Minibinder design against a bacterial DUF5610 domain-containing protein

The target is a DUF5610 domain-containing protein from Bacteria. Every structure and binding outcome on this page is a computer prediction, and no binder here has been made or tested in the lab.

Target sequence: MPSDLPGDHRDDTLSVRIANQIIDVANARLQDGAHPEEVVQGLRHAAANFSAFVESHRQGKDADPGQVIEEFARLLEYYLGRHNPDAPAEGLEKLIEQAKSEL

Starting binder: SPNLEDLSDEELEELIEIIQNYIDAAQSELFDTVEERLDGGGDDEELREEIKAIVSIIKALAAREDEAFDILEERKKS

The first design carries Arg37Gln/Arg64Leu/Asp66Glu. In the starting binder, Arg37 on the first helix hydrogen-bonds to the backbone of the target's Leu30 and Gln31. On the second helix, Arg64 has no steady contact and Asp66 forms a salt bridge with the target's Arg17. The variant is modelled to associate less readily than the starting binder, which remains the incumbent. Its placement on the target is too uncertain to read new contacts. Glu66 keeps the negative charge, so lost charge is not the explanation there, and the cause stays open.

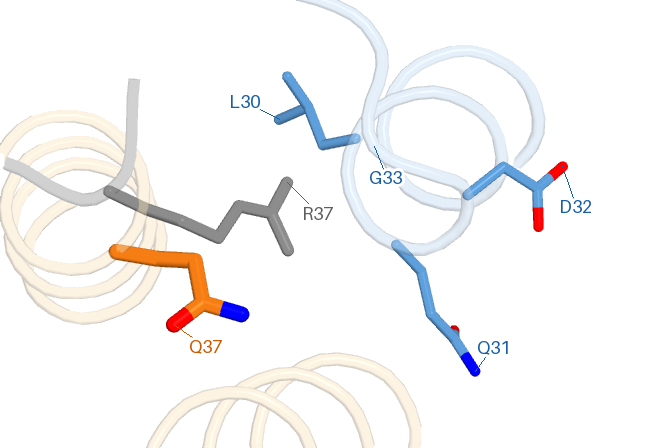
Close-up of Arg37Gln, with the old side chain in gray, the new one in orange and the target's Leu30, Gln31, Asp32 and Gly33 in blue. In every panel, a dashed line is a polar contact in that particular model; a bond that most other predictions lack is treated as absent in the text.

Next comes Tyr22Ile/Asp24Glu/Ala60Val. Tyr22, on the first helix, packs against the target's Gly91, Leu92 and Leu95, while Asp24 pairs with the target's Arg82. Ala60, on the second helix, has no steady contact. On the matter of these three mutations, predicted binding suffers badly, and the incumbent stays. The model gives no dependable view of the new side chains. Isoleucine is greasy but lacks tyrosine's aromatic ring, which may be part of the loss.

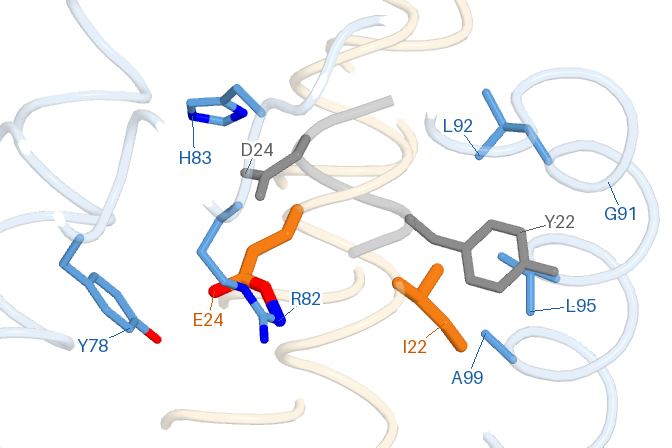
Close-up of Tyr22Ile and Asp24Glu beside the target's Tyr78, Arg82, His83, Gly91, Leu92, Leu95 and Ala99.

Another design combines Glu13Val/Gln20Asn/Leu30Gln, all on the first helix. Glu13 has no steady contact, Gln20 hydrogen-bonds to the target's Arg82, and Leu30 packs on the target's Asn27. Predicted affinity stands far below that of the incumbent, which is kept. No trustworthy contacts emerge for the variant. Asparagine has the same amide as glutamine on a shorter side chain, so it may fall short of Arg82, though the other two mutations could matter as much.

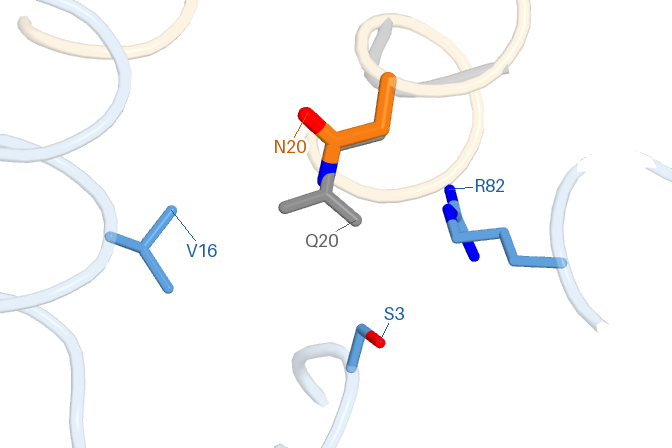
Close-up of Gln20Asn, laid onto the earlier design's pose, with the target's Ser3, Val16 and Arg82.

Phe31Glu is a single mutation. Phe31 sits on the first helix and packs against the target's Leu30 and Pro36. The variant is predicted to underperform the incumbent in binding the target, so Phe31 stays. Where Glu31 settles is unclear from the model, but the likely reason is simple: a charged side chain is a poor match for two nonpolar neighbors.

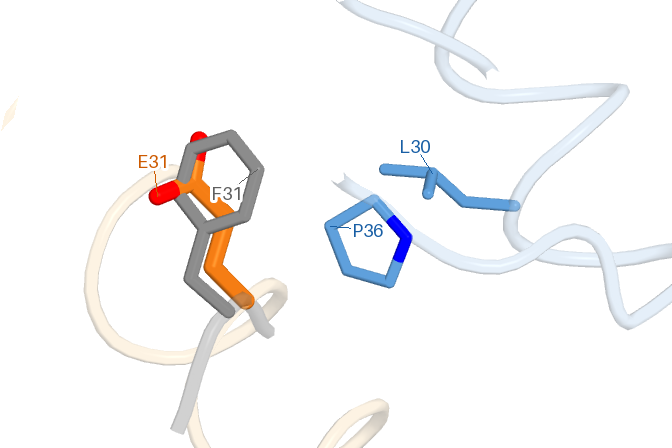
Close-up of Phe31Glu with the target's Leu30 and Pro36.

Asn21Ala/Ala26Val/Leu30Met again alters the first helix. Asn21 hydrogen-bonds to the target's Arg82, Ala26 only grazes the target's Leu92, and Leu30 packs on the target's Asn27. The design is expected to associate much less readily than the incumbent, which carries on unchanged. The variant's pose is not reliable enough to show what replaces these contacts. Valine and methionine are both nonpolar, like the residues they replace, and nothing in the contacts singles out a culprit.

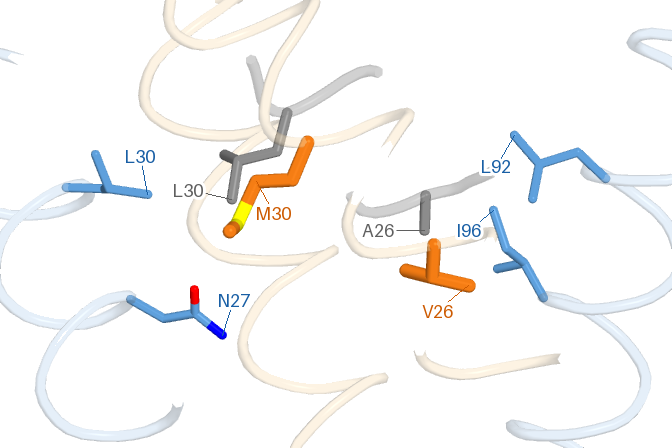
Close-up of Leu30Met and Ala26Val with the target's Asn27, Leu30, Leu92 and Ile96.

Glu13Val/Leu30Tyr/Ala60Val returns to three positions seen above. Only Leu30 has a steady contact, its packing on the target's Asn27. On the matter of this trio, computed binding suffers severely, and the incumbent is retained. The new arrangement cannot be read with confidence. Tyrosine is larger than leucine and may fit poorly, but Glu13Val and Ala60Val change with it, so the drop cannot be pinned on position 30.

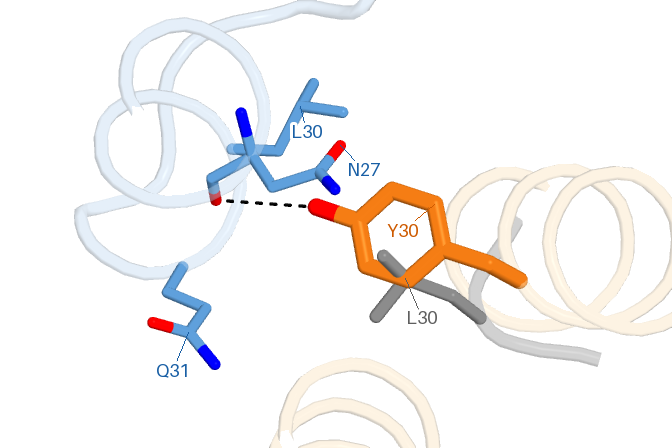
Close-up of Leu30Tyr with the target's Asn27, Leu30 and Gln31.

Gln27Lys/Leu38Phe/Asp66Ala spans both helices. On the first, Gln27 hydrogen-bonds to the target's Asn27 and Leu38 packs on the target's His35. On the second, Asp66 holds its salt bridge with the target's Arg17. Modelled affinity stands far below that of the incumbent, which remains in place. The model leaves the fate of all three positions uncertain, and the contacts do not say which mutation does the damage.

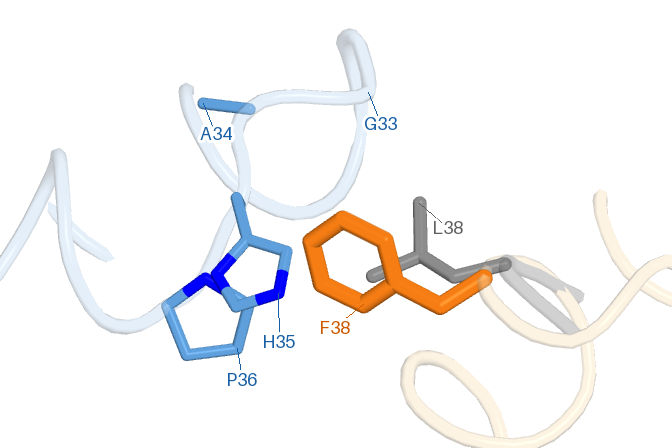
Close-up of Leu38Phe, laid onto the earlier design's pose, with the target's Gly33, Ala34, His35 and Pro36.

Ser1Tyr/Asp24Trp/Ile57Trp introduces three large aromatic residues. Ser1 lies in the loop at the start of the chain, away from steady contact. Asp24 forms its salt bridge with the target's Arg82, and Ile57, on the second helix, packs on the target's Ile96. The design is predicted to underperform the incumbent by a wide margin and is dropped. Its binding pose is not well defined. Tryptophan has no negative charge to offer Arg82, which probably contributes, though its share cannot be separated.

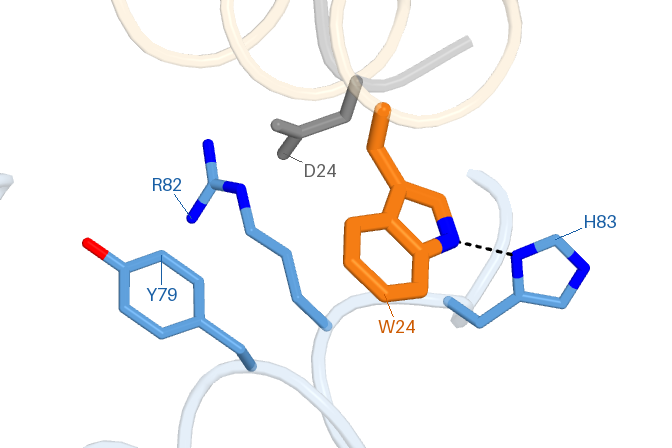
Close-up of Asp24Trp with the target's Tyr79, Arg82 and His83.

In Ser1Phe/Tyr22Lys/Phe69Trp, Ser1 again starts without steady contact. Tyr22 packs on the target's Gly91, Leu92 and Leu95, and Phe69, on the second helix, packs on the target's Thr13 and Arg17. This variant is modelled to associate less readily than the incumbent, which stays. Its new contacts cannot be assigned. Lysine puts a positive charge where a ring had met nonpolar residues, a plausible but unisolated reason.

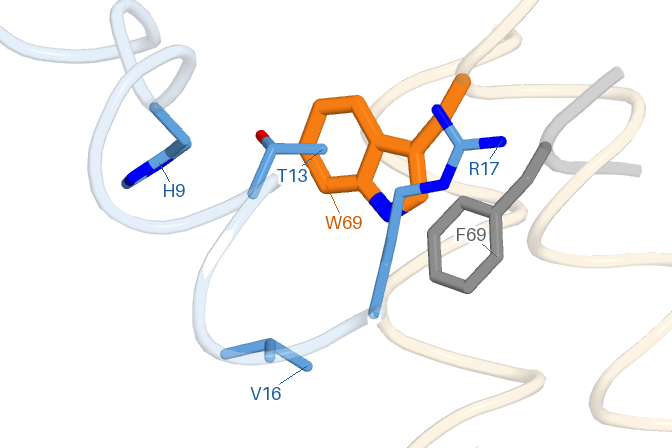
Close-up of Phe69Trp with the target's His9, Thr13, Val16 and Arg17.

Ala62His changes one residue on the second helix. Ala62 makes no steady contact with the target. On the matter of Ala62His, predicted binding improves greatly, and the mutation is carried into the new incumbent. His62 packs on the target's Asn20 and Ile23 and hydrogen-bonds to its Asn20 and Asp24. Glu17 and Asn21 lose their contacts with the target's Arg82, while Gln20 now packs on it. The likely gain is a larger, polar side chain where alanine had offered almost nothing.

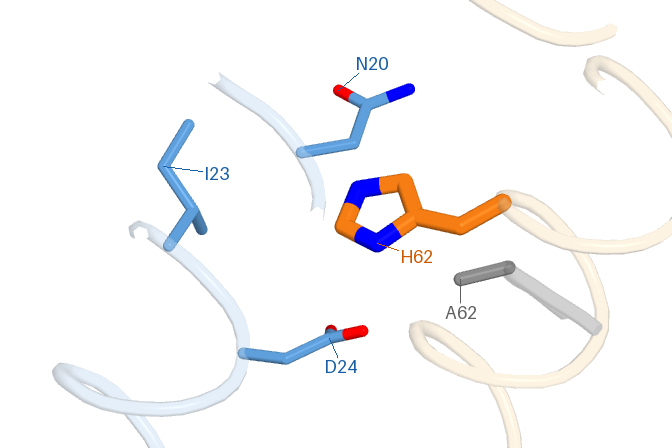
Close-up of Ala62His with the target's Asn20, Ile23 and Asp24.

Phe31Ala/Lys59His/Glu65Arg builds on that design. Phe31 packs on the target's Leu30 and Pro36. On the second helix, Lys59 lightly brushes the target's Asp24 and Glu65 hydrogen-bonds to the target's Asn20. Predicted affinity stands below that of the incumbent, so none of the three is kept. His59 gains a hydrogen bond to Asp24 and Arg65 packs on the target's Val16, but Ala31 touches nothing steadily. Alanine is probably too small to replace phenylalanine's packing, though the trio does not isolate that effect.

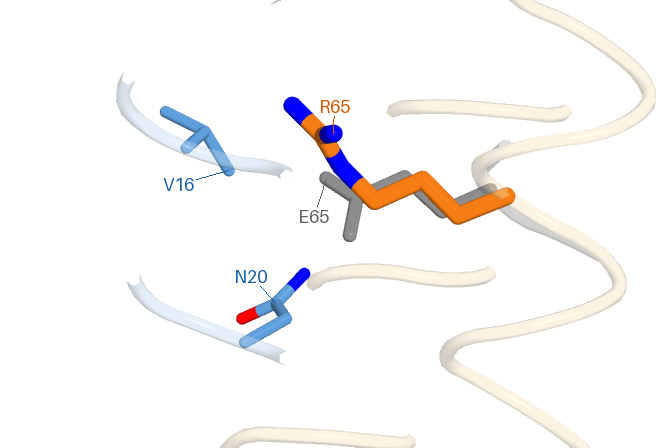
Close-up of Glu65Arg with the target's Val16 and Asn20.

Gln20Arg/Val55Ser/Asp70Leu alters one residue on the first helix and two on the second. Gln20 packs on the target's Arg82, Val55 makes slight contact with the target's Asn27 and Gln31, and Asp70 forms a salt bridge with the target's Arg17. The design is expected to underperform the incumbent heavily, and the incumbent holds. Arg20 turns to the backbone of the target's Gly7, Ser55 still makes only slight contact, and Leu70 packs on Arg17. Leucine cannot replace the lost salt bridge, which may account for some of the drop.

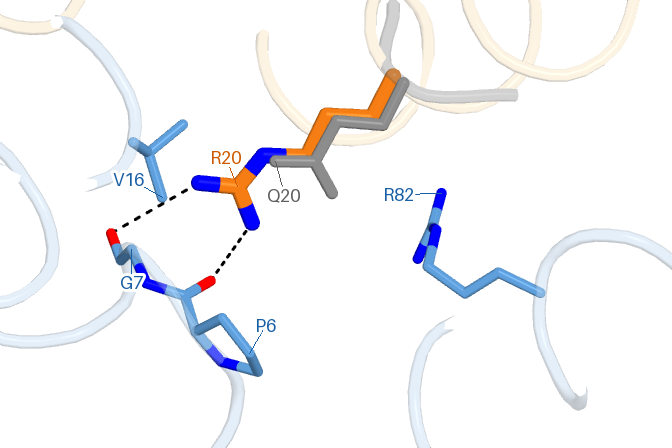
Close-up of Gln20Arg with the target's Pro6, Gly7, Val16 and Arg82.

Asp66Trp stands alone. In the incumbent, Asp66 touches the target's Arg17 through a hydrogen bond from its own backbone. The variant is predicted to associate less readily than the incumbent, so Asp66 remains. Trp66 packs on Arg17, but Phe69 loses its packing on the target's Val16 and Arg17, and Phe31 its packing on the target's Leu30. The bulky ring perhaps disturbs its neighbors more than it helps.

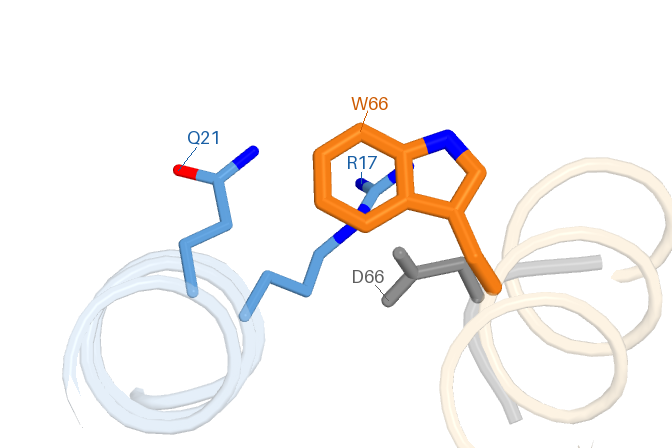
Close-up of Asp66Trp with the target's Arg17 and Gln21.

Phe31Tyr/Lys59Leu/Glu65Pro revisits another three positions. Phe31 packs on the target's Leu30 and Pro36, Lys59 brushes the target's Asp24, and Glu65 hydrogen-bonds to the target's Asn20. On the matter of this combination, modelled binding suffers greatly, and the incumbent is unchanged. Tyr31 keeps only Pro36, Leu59 packs on Asp24, and Pro65 has no steady contact. His62 also loses its hydrogen bond to Asn20. Proline tends to disrupt helices, a likely contributor here.

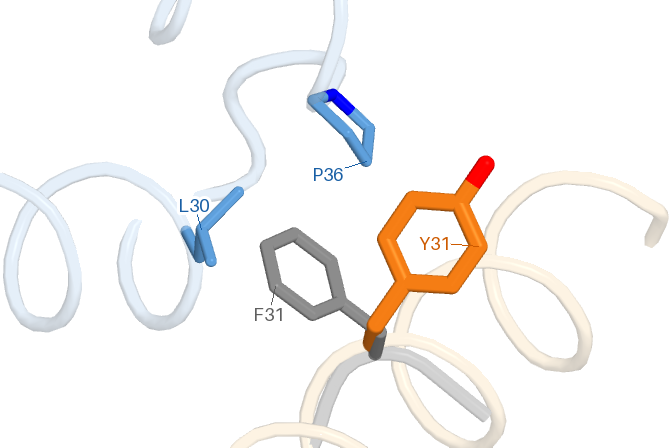
Close-up of Phe31Tyr with the target's Leu30 and Pro36.

Leu38His/Glu49Leu/Asp66Asn follows. Leu38 packs on the target's His35, Glu49 on the second helix only grazes the target's Leu103, and Asp66 makes its backbone hydrogen bond to the target's Arg17. Predicted affinity stands above that of the incumbent, and all three mutations are carried forward. His38 packs on the target's Gly33 and His35 and hydrogen-bonds to the backbone of Gly33 and Ala34. Leu49 and Asn66 make only light contact. The polar group on His38 may help, but the three mutations are not separated.

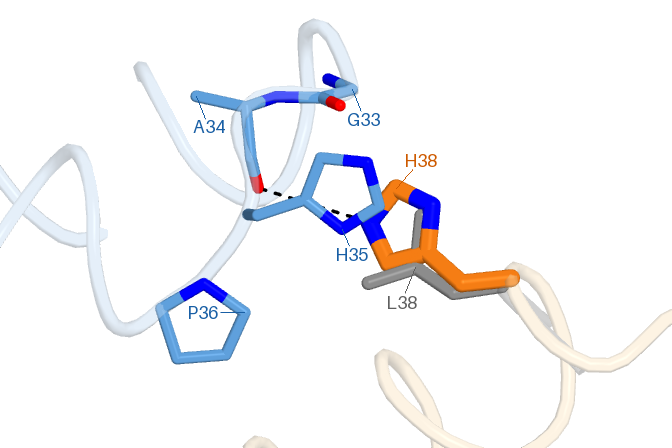
Close-up of Leu38His with the target's Gly33, Ala34, His35 and Pro36.

Asp70Glu tests a close relative at a position on the second helix. Asp70 forms a salt bridge with the target's Arg17. The variant is predicted to match the incumbent in binding the target, and it is not adopted. Glu70 keeps the salt bridge and also packs on Arg17, while Gln20 loses its hydrogen bond to the target's Arg82. Both side chains carry the same negative charge, which probably explains the near tie.

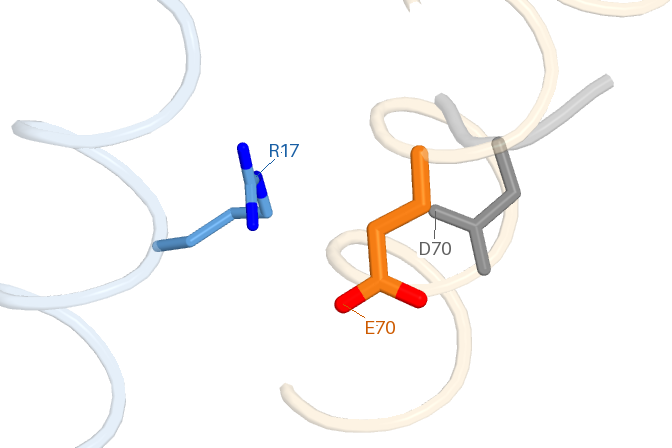
Close-up of Asp70Glu with the target's Arg17.

Glu29Lys/Gly41Glu/Ile57Val touches both helices and the loop between them. Glu29 barely meets the target's Ile96, Gly41 has no steady contact, and Ile57 packs on the target's Leu95, Ile96 and Ala99. The design is modelled to associate more readily than the incumbent, and its three mutations are kept. Lys29 forms a salt bridge with the target's Glu93 and packs on Ile96. Glu41 still touches nothing steadily, and Val57 retains Leu95 and Ile96 but not Ala99. The new pairing of opposite charges is a reasonable explanation, not an isolated one.

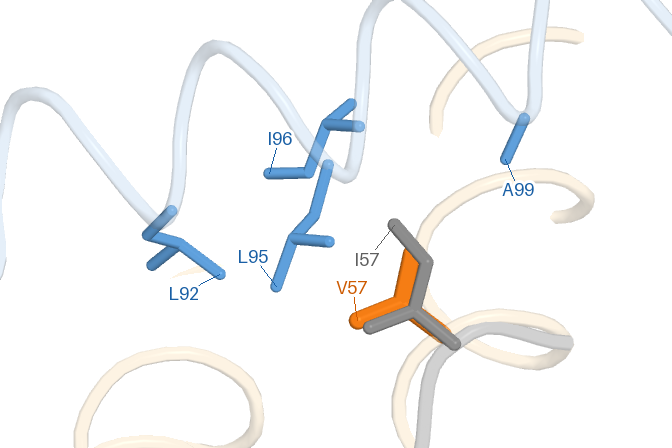
Close-up of Ile57Val with the target's Leu92, Leu95, Ile96 and Ala99.

Val57Phe/His62Val/Lys76Glu changes three residues on the second helix. Val57 packs on the target's Leu95 and Ile96. His62 packs on the target's Asn20 and Ile23 and hydrogen-bonds to Asp24, while Lys76 hydrogen-bonds to the backbone of the target's Arg10. On the matter of these mutations, predicted binding suffers sharply, and the incumbent stands. Phe57 adds packing on the target's Leu92, but Val62 keeps only Asn20 and Glu76 makes no steady contact. Valine cannot replace histidine's hydrogen bond, one likely part of the loss.

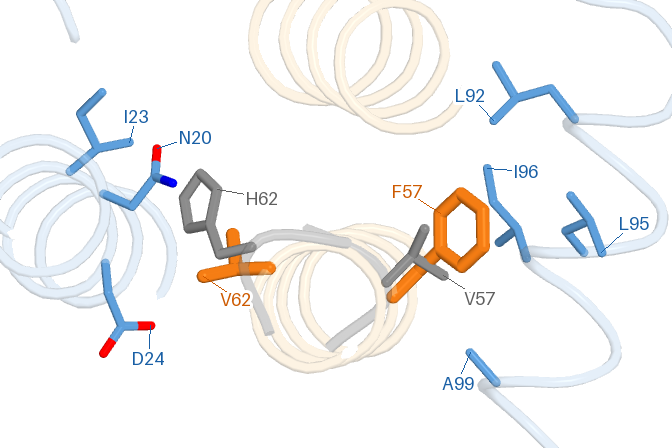
Close-up of Val57Phe and His62Val with the target's Asn20, Ile23, Asp24, Leu92, Leu95, Ile96 and Ala99.

His62Ala alters position 62 by itself. His62 packs on the target's Asn20 and Ile23 and hydrogen-bonds to its Asp24. Computed affinity stands far below that of the incumbent, which keeps its histidine. Ala62 makes no steady contact, and Glu73 loses a hydrogen bond to the target's Thr13. Alanine is too small and nonpolar to do histidine's work, the probable reason for the fall.

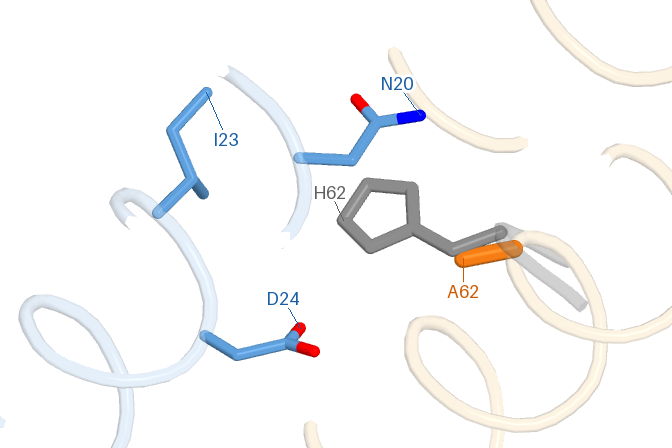
Close-up of His62Ala with the target's Asn20, Ile23 and Asp24.

The best design overall is therefore the starting binder with Glu29Lys, Leu38His, Gly41Glu, Glu49Leu, Ile57Val, Ala62His and Asp66Asn. It is predicted to bind far better than the start.

Best binder: SPNLEDLSDEELEELIEIIQNYIDAAQSKLFDTVEERHDGEGDDEELRLEIKAIVSVIKALHARENEAFDILEERKKS

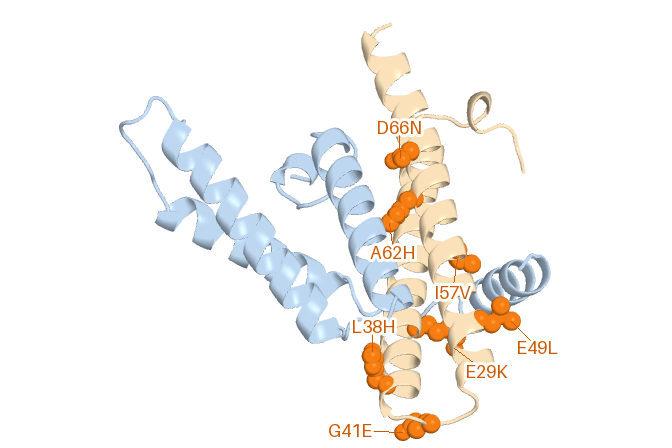
The whole final complex, with the target in pale blue, the binder in pale orange and the side chains that differ from the start as orange spheres.

What this target wants, as far as the predictions go, is clearest at position 62 of the binder. Histidine is favored there, beside the target's Asn20, Ile23 and Asp24. Changing alanine to histidine brings a large predicted gain, and changing it back in a later design brings a large loss. Valine also appears in a losing design, but with other mutations.

Position 31 favors phenylalanine against the target's Leu30 and Pro36. Glutamate alone is worse, while alanine and tyrosine appear only in losing combinations. Position 70 favors a negative charge facing the target's Arg17: aspartate and glutamate are about equal, and leucine occurs in a losing group. Position 66 is best kept free of tryptophan.

Other lessons are less certain because mutations came together. The predictions are consistent with keeping Tyr22 on the nonpolar patch around the target's Leu92 and Leu95, Gln20 and Asp24 near its Arg82, and Leu30 near its Asn27. Position 57 seems to suit valine or isoleucine, since phenylalanine and tryptophan appear only in losing designs. Lys29 opposite the target's Glu93 and His38 beside its Gly33 to His35 both come from winning groups, so their own shares are unknown. The things to avoid are charge on the nonpolar patches, small residues where packing or hydrogen bonding is needed, and proline within the helices.